User: The target is a DUF3471 domain-containing protein from Chryseobacterium.

Target sequence: MKNKLKPFTLLFLLASFFNLQSCDQMIDEIHKNKEEQNYVSPYRGKYTGTYTGDSTGELIINVSEKGSIEITRTSLNFSESYYTGFINASLNTTNKAPSGFMLIGNLNSKMGTWEMGSSKGNWTVKKN

Starting minibinder: SIRNELAQIITLTFAVRNAVHEAKKRGPLTKEDLRIFRKAVRIIKRMIREARKRIAPDDEQAKYMAFLAAVRAKELQDFIES

The two are predicted to dock like this:
Amino acid sequence: MKNKLKPFTLLFLLASFFNLQSCDQMIDEIHKNKEEQNYVSPYRGKYTGTYTGDSTGELIINVSEKGSIEITRTSLNFSESYYTGFINASLNTTNKAPSGFMLIGNLNSKMGTWEMGSSKGNWTVKKN
Amino acid sequence: SIRNELAQIITLTFAVRNAVHEAKKRGPLTKEDLRIFRKAVRIIKRMIREARKRIAPDDEQAKYMAFLAAVRAKELQDFIES
């Protein structure tokens, strides 16, 4: 159910929130967009490491200039990725990989736990 | 609360980004995909603007969350167009 969002399902969700945009809101949007263009995340970069426990593999965490987080895990002939980000200091735990794989922790300590259904373990990375 | 609402908006940006990521695996985004994802970004931006109107002047954490939501929405827009 939450492994994929079909385009129609996305449209249905978004239709509930549609509102007409005013001129004043457009001008405010332009000014805020300039500030946003200048933002650079302090976590930006590439992190590599491993996860261990009920399953074992390699991790690549890419943090974009704007702070979006792509988490990729790989093991023998398998790889998958998902996007998440920070809410405060911790990784958001609402988003998961298609398999259900999810990291719990933060990129200050560069370690934490992972879950995938009933499977669990630990992870650690270093910033390259 | 307004902070919870902002957290939900930020989470929505990641959900849409994952949907775009999955769609791109199947090839370039179709016209229909682009229409839907562009509309998603517009709605997210509107949700941020409406939430900002309700942030208390001294709630610096909520202000920061709204700023991050806007940064994520812009980055998502760029990802859709790439």

Reply: Every structure and outcome here reflects a prediction model's reading of the interface, not a measurement.

User: What do the binder swaps A70D and V71L do?

Reply: Together they are predicted to be damaging. On binder helix 3, Ala70 grazes target Glu36, while Val71 rests against target Glu36, Tyr39 and Lys66. The variant has no reliable placement. Aspartate may repel Glu36, or leucine may crowd the site, but neither swap is isolated.

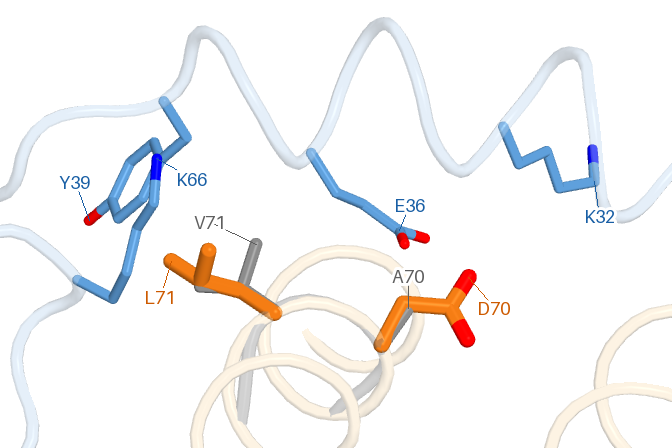
A70D and V71L overlaid on the baseline pose near target Lys32, Glu36, Tyr39 and Lys66, with old side chains gray, new ones orange and target residues blue. The close-ups each come from a single predicted structure, whose polar contacts are dashed; some don't hold up in repeat predictions, and the text doesn't count them.

User: What about R49S?

Reply: It is predicted to be tolerated, and the baseline stays. Arg49 on binder helix 2 only brushes target Gln25, so serine, which makes no lasting contact, probably gives up little. Binder Arg72 also loses a hydrogen bond to the target's Gly67 backbone, without evident cost.

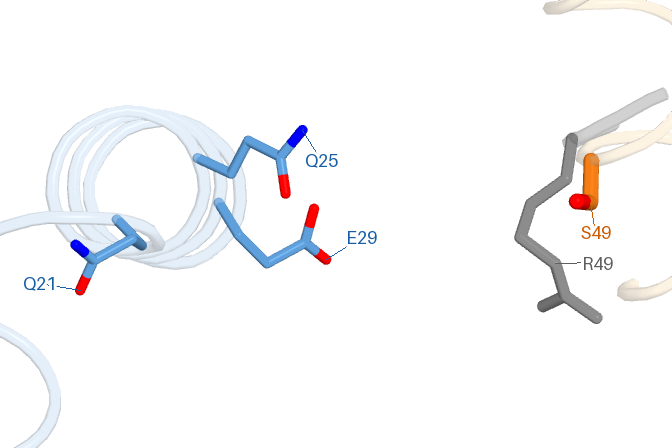
R49S near target Gln21, Gln25 and Glu29.

User: And F14S with N18H?

Reply: This variant ranks worse. On binder helix 1, Phe14 covers target Thr84 and Gly85, while Asn18 lies against target Tyr83 and hydrogen-bonds to its backbone. The new contacts are uncertain. Losing the phenyl ring's broad surface, the amide's bond, or both could be responsible.

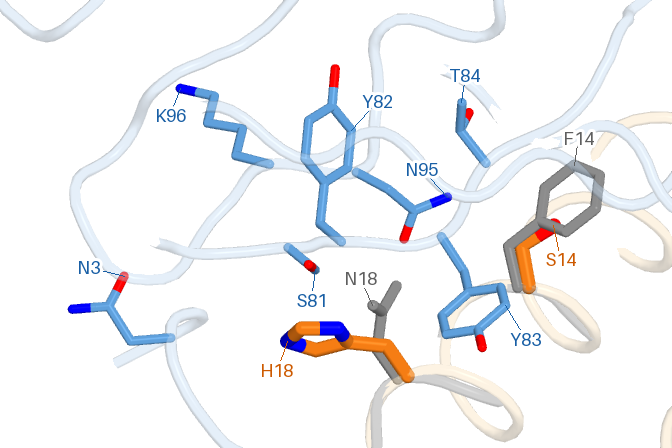
F14S and N18H overlaid on the baseline pose near target Tyr82, Tyr83 and Thr84.

User: How do R49Y and V71H fare?

Reply: The variant is less likely to bind, by the model, and cannot be placed confidently. Binder Arg49 hardly reaches the target, whereas Val71 nestles among target Glu36, Tyr39 and Lys66. A larger, polar histidine may fit poorly there, though the tyrosine could also contribute.

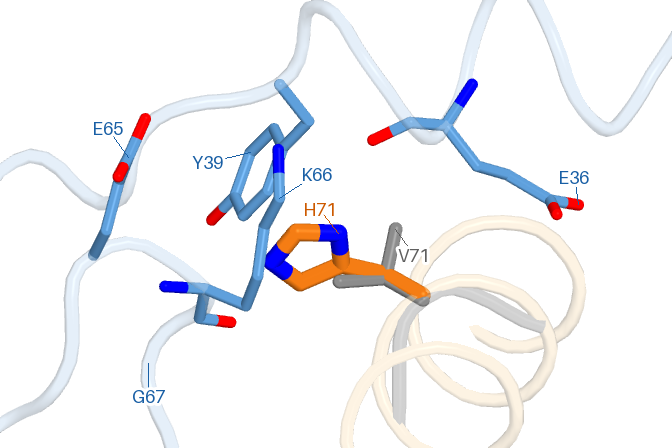
V71H overlaid on the baseline pose near target Glu36, Tyr39 and Lys66.

User: What happens with I43L and F79Y?

Reply: The ranking is about unchanged, so neither is kept. Binder position 43, on helix 2, has no stable target contact either way, and both rings at 79, on helix 3, skim target Tyr83. Binder Arg52's close approach to the like charge of target Lys32 disappears, with no net benefit.

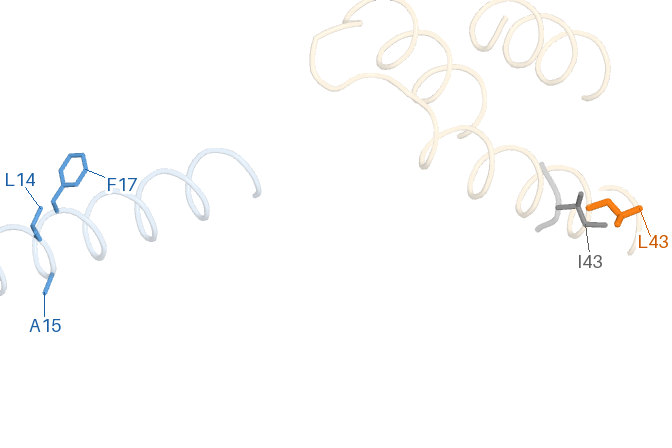
I43L near target Leu14, Ala15 and Phe17.

User: And V16L?

Reply: No real change in affinity is expected, and the baseline stands. Neither side chain at this binder helix 1 position steadily engages the target, so the extra carbon probably has little to act on.

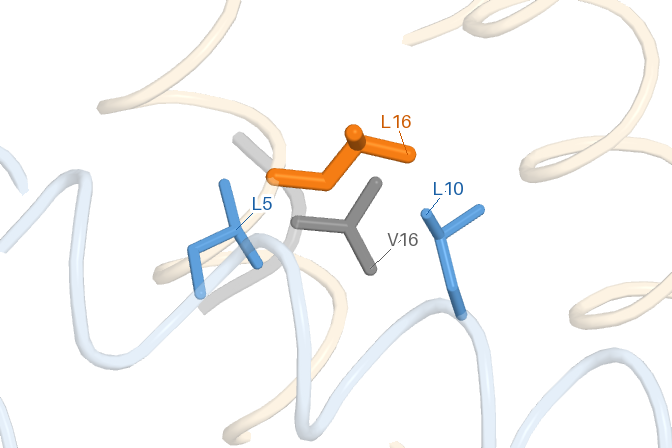
V16L near target Leu5 and Leu10.

User: What does R52I do?

Reply: It is expected to reduce affinity. Arg52 on binder helix 2 leans against target Lys32 despite their shared positive charge, and the isoleucine variant has no dependable pose. Removing a repulsion sounds helpful, but arginine's reach and polarity may matter more.

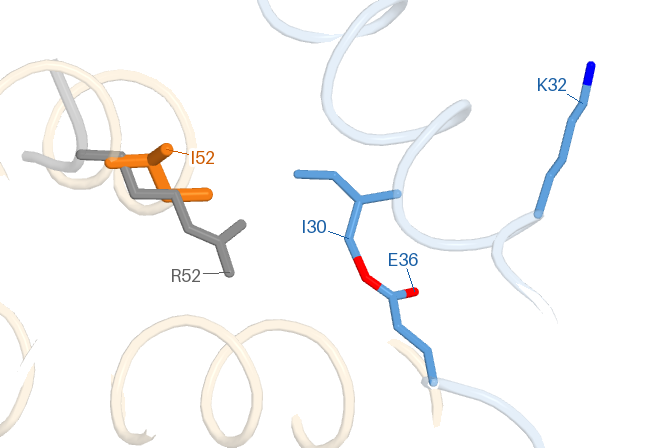
R52I near target Ile30, Lys32 and Glu36.

User: What about I43L alone?

Reply: It ranks level with the baseline and is not adopted. Binder Ile43 has no steady target contact to lose, which may explain this, although the variant's own pose is uncertain.

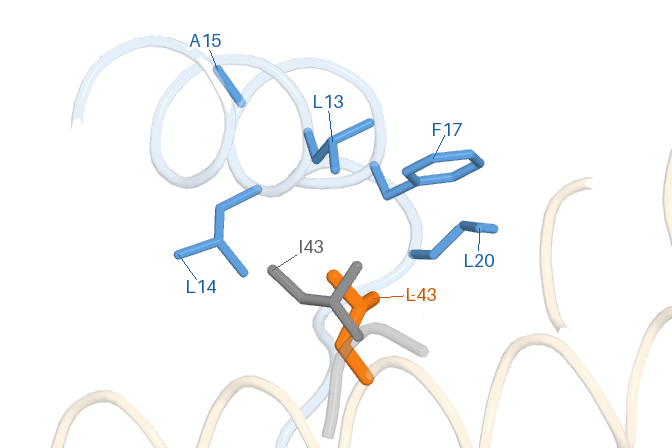
I43L near target Leu13, Leu14, Phe17 and Leu20.

User: How does F67L fare?

Reply: It is predicted to be advantageous and becomes the baseline. On binder helix 3, Phe67 meets target Glu35, Glu36 and Tyr39. Leucine keeps only the glutamates, and binder Glu75 stops touching target Lys66. These losses do not explain the gain, though a smaller aliphatic group may suit two carboxylates better than an electron-rich ring does.

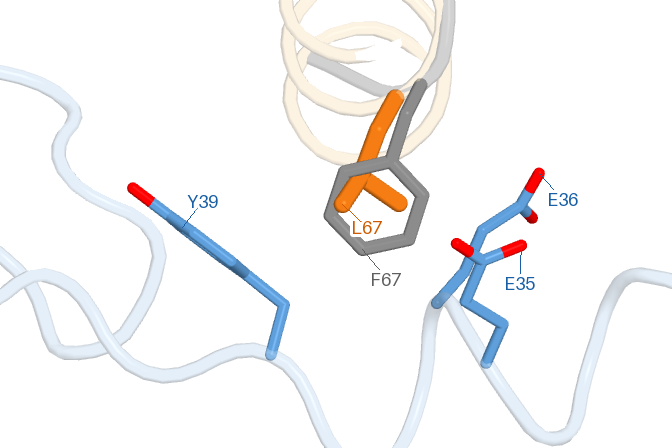
F67L near target Glu35, Glu36 and Tyr39.

User: And Q61E?

Reply: This variant ranks far worse. Gln61 on binder helix 3 hydrogen-bonds to target Asn88, and with glutamate the model finds no convincing arrangement. The shape is similar, so the likely cause is the added charge or the lost hydrogen-bond donor.

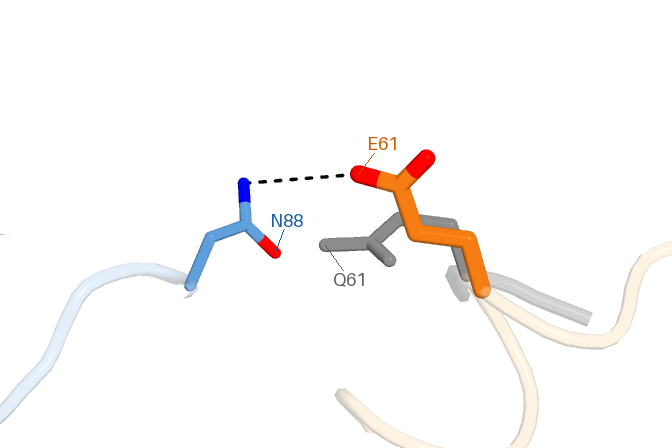
Q61E near target Asn88.

User: What comes of F79L?

Reply: Binding is much less likely, by the model. Binder Phe79 only grazes target Tyr83, and leucine's contacts are unresolved, so contacts do not explain such a drop. Since tyrosine is tolerated here alongside I43L, an aromatic ring may support the binder's own fold.

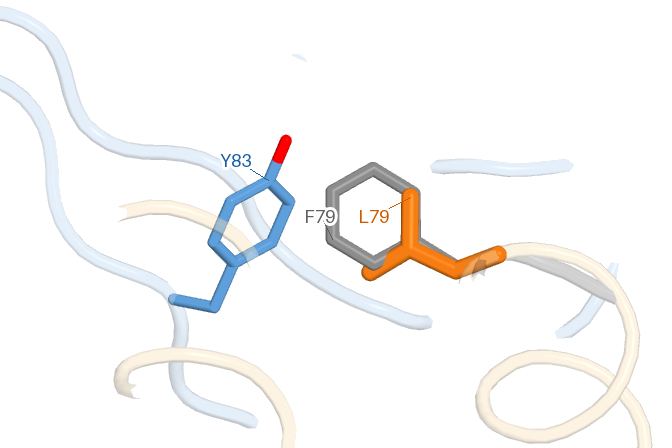
F79L overlaid on the baseline pose near target Tyr83.

User: What about R52E with L67I?

Reply: The pair is predicted to be damaging, leaving the pose in doubt. In this baseline, binder Arg52 touches target Lys32 and forms a salt bridge with target Glu36, an attraction that glutamate could turn into repulsion. Isoleucine, branched nearer the backbone, might also disturb binder Leu67's fit against target Glu35 and Glu36. Their effects cannot be separated.

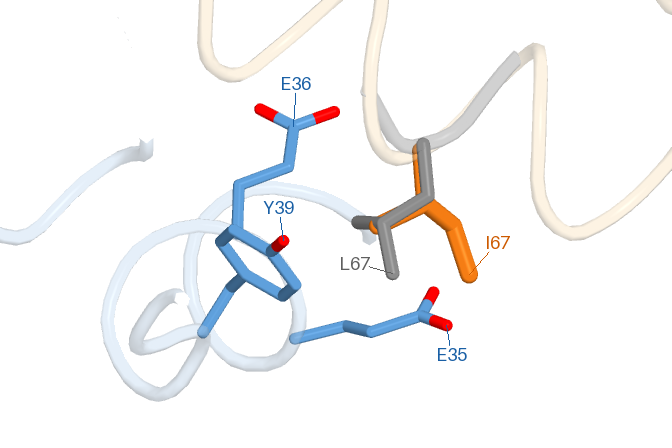
L67I overlaid on the baseline pose near target Glu35, Glu36 and Tyr39.

User: And N18E?

Reply: It is expected to reduce affinity sharply. Binder Asn18 sits against target Tyr82 and Tyr83 and hydrogen-bonds to the latter's backbone, while the variant has no trustworthy pose. Glutamate is longer, charged and normally unable to donate a side-chain hydrogen bond, so it probably cannot reproduce that fit.

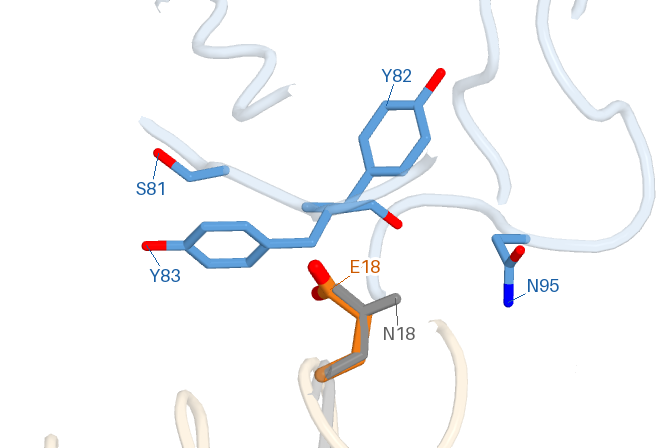
N18E overlaid on the baseline pose near target Ser81, Tyr82, Tyr83 and Asn95.

User: What do F37Y and R72H do?

Reply: The variant ranks far better, and both swaps enter the baseline. Binder position 37, on helix 2, has no persistent target contact before or after. On helix 3, Arg72 touches target Gly67 and hydrogen-bonds to the target's Lys66 backbone; His72 gives up that bond and lies against target Gly67 and Ser68.

Elsewhere, binder Tyr64 gains a hydrogen bond to target Tyr39, binder Leu67 reaches that same ring, and binder Glu75 returns to target Lys66, although binder Asn18 leaves target Tyr82. The compact histidine may let helix 3 settle more snugly, but neither swap can be credited alone.

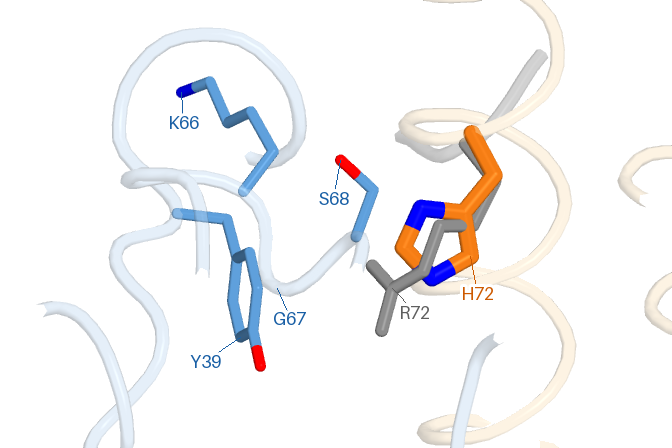
R72H near target Tyr39, Lys66, Gly67 and Ser68.

User: How about H21L?

Reply: It is expected to enhance affinity and is carried forward. Both side chains on binder helix 1 contact target Tyr83, but leucine plausibly gives the ring a better nonpolar partner. Along the same helix, Ile10 regains target Ile87 and Asn18 regains target Tyr82.

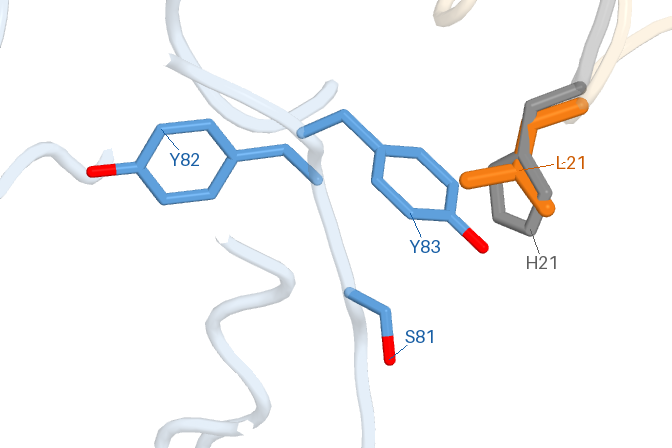
H21L near target Ser81, Tyr82 and Tyr83.

User: And E75Q?

Reply: This swap is predicted to be severely damaging. Glu75 on binder helix 3 hydrogen-bonds to target Ser64 and Ser68 and rests against target Lys66. Glutamine keeps only the lysine contact, and binder Arg52 also parts from target Lys32. A carboxylate probably accepts bonds from both hydroxyls better than an amide can, while complementing the nearby lysine's charge.

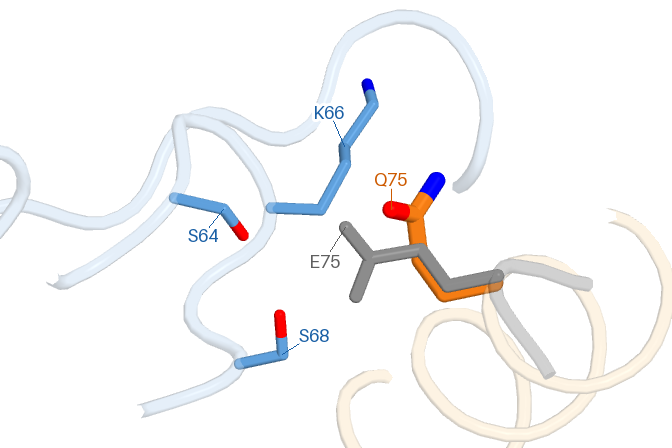
E75Q near target Ser64, Lys66 and Ser68.

User: Which design ranks highest overall?

Reply: The one carrying H21L, F37Y, F67L and R72H. It ranks far better than the start, and its predicted interface is confident.

Final sequence: SIRNELAQIITLTFAVRNAVLEAKKRGPLTKEDLRIYRKAVRIIKRMIREARKRIAPDDEQAKYMALLAAVHAKELQDFIES

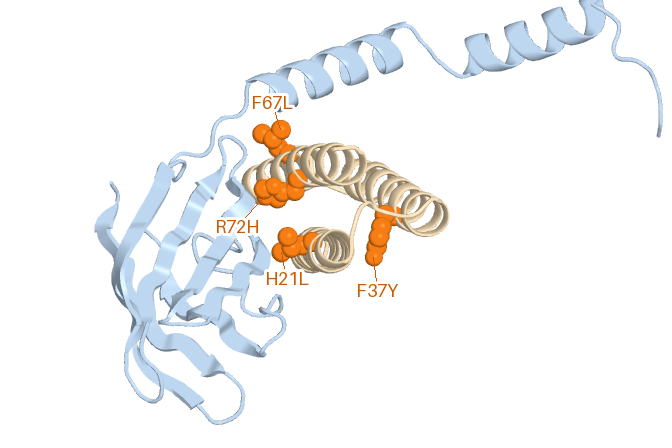
The final complex, with the target pale blue, the binder pale orange and the side chains changed by H21L, F37Y, F67L and R72H as orange spheres.

User: What does this target want from a binder?

Reply: The predictions favor two helices combining nonpolar packing with precise hydrogen bonds. On binder helix 1, they favor aromatic Phe14, the short amide of Asn18 and nonpolar Leu21 around target Tyr83. Binder Ile10 against target Ile87 and binder Thr11 bonded to target Asn92 extend that surface, though neither is varied.

On binder helix 3, they favor modest aliphatic groups, Leu67 and Val71, against target Glu36 and Tyr39, with binder Tyr64 bonded to that tyrosine. Binder position 75 calls for a carboxylate facing target Ser64 and Ser68. Binder His72 beside target Gly67 is favored, at least together with F37Y, and helix 2 contributes Arg52's salt bridge to target Glu36.

The predictions disfavor glutamate at binder positions 18 and 61, glutamine at 75, leucine at 79 and isoleucine at 52. Larger side chains at 71 are also suspect, though that evidence comes only from paired swaps.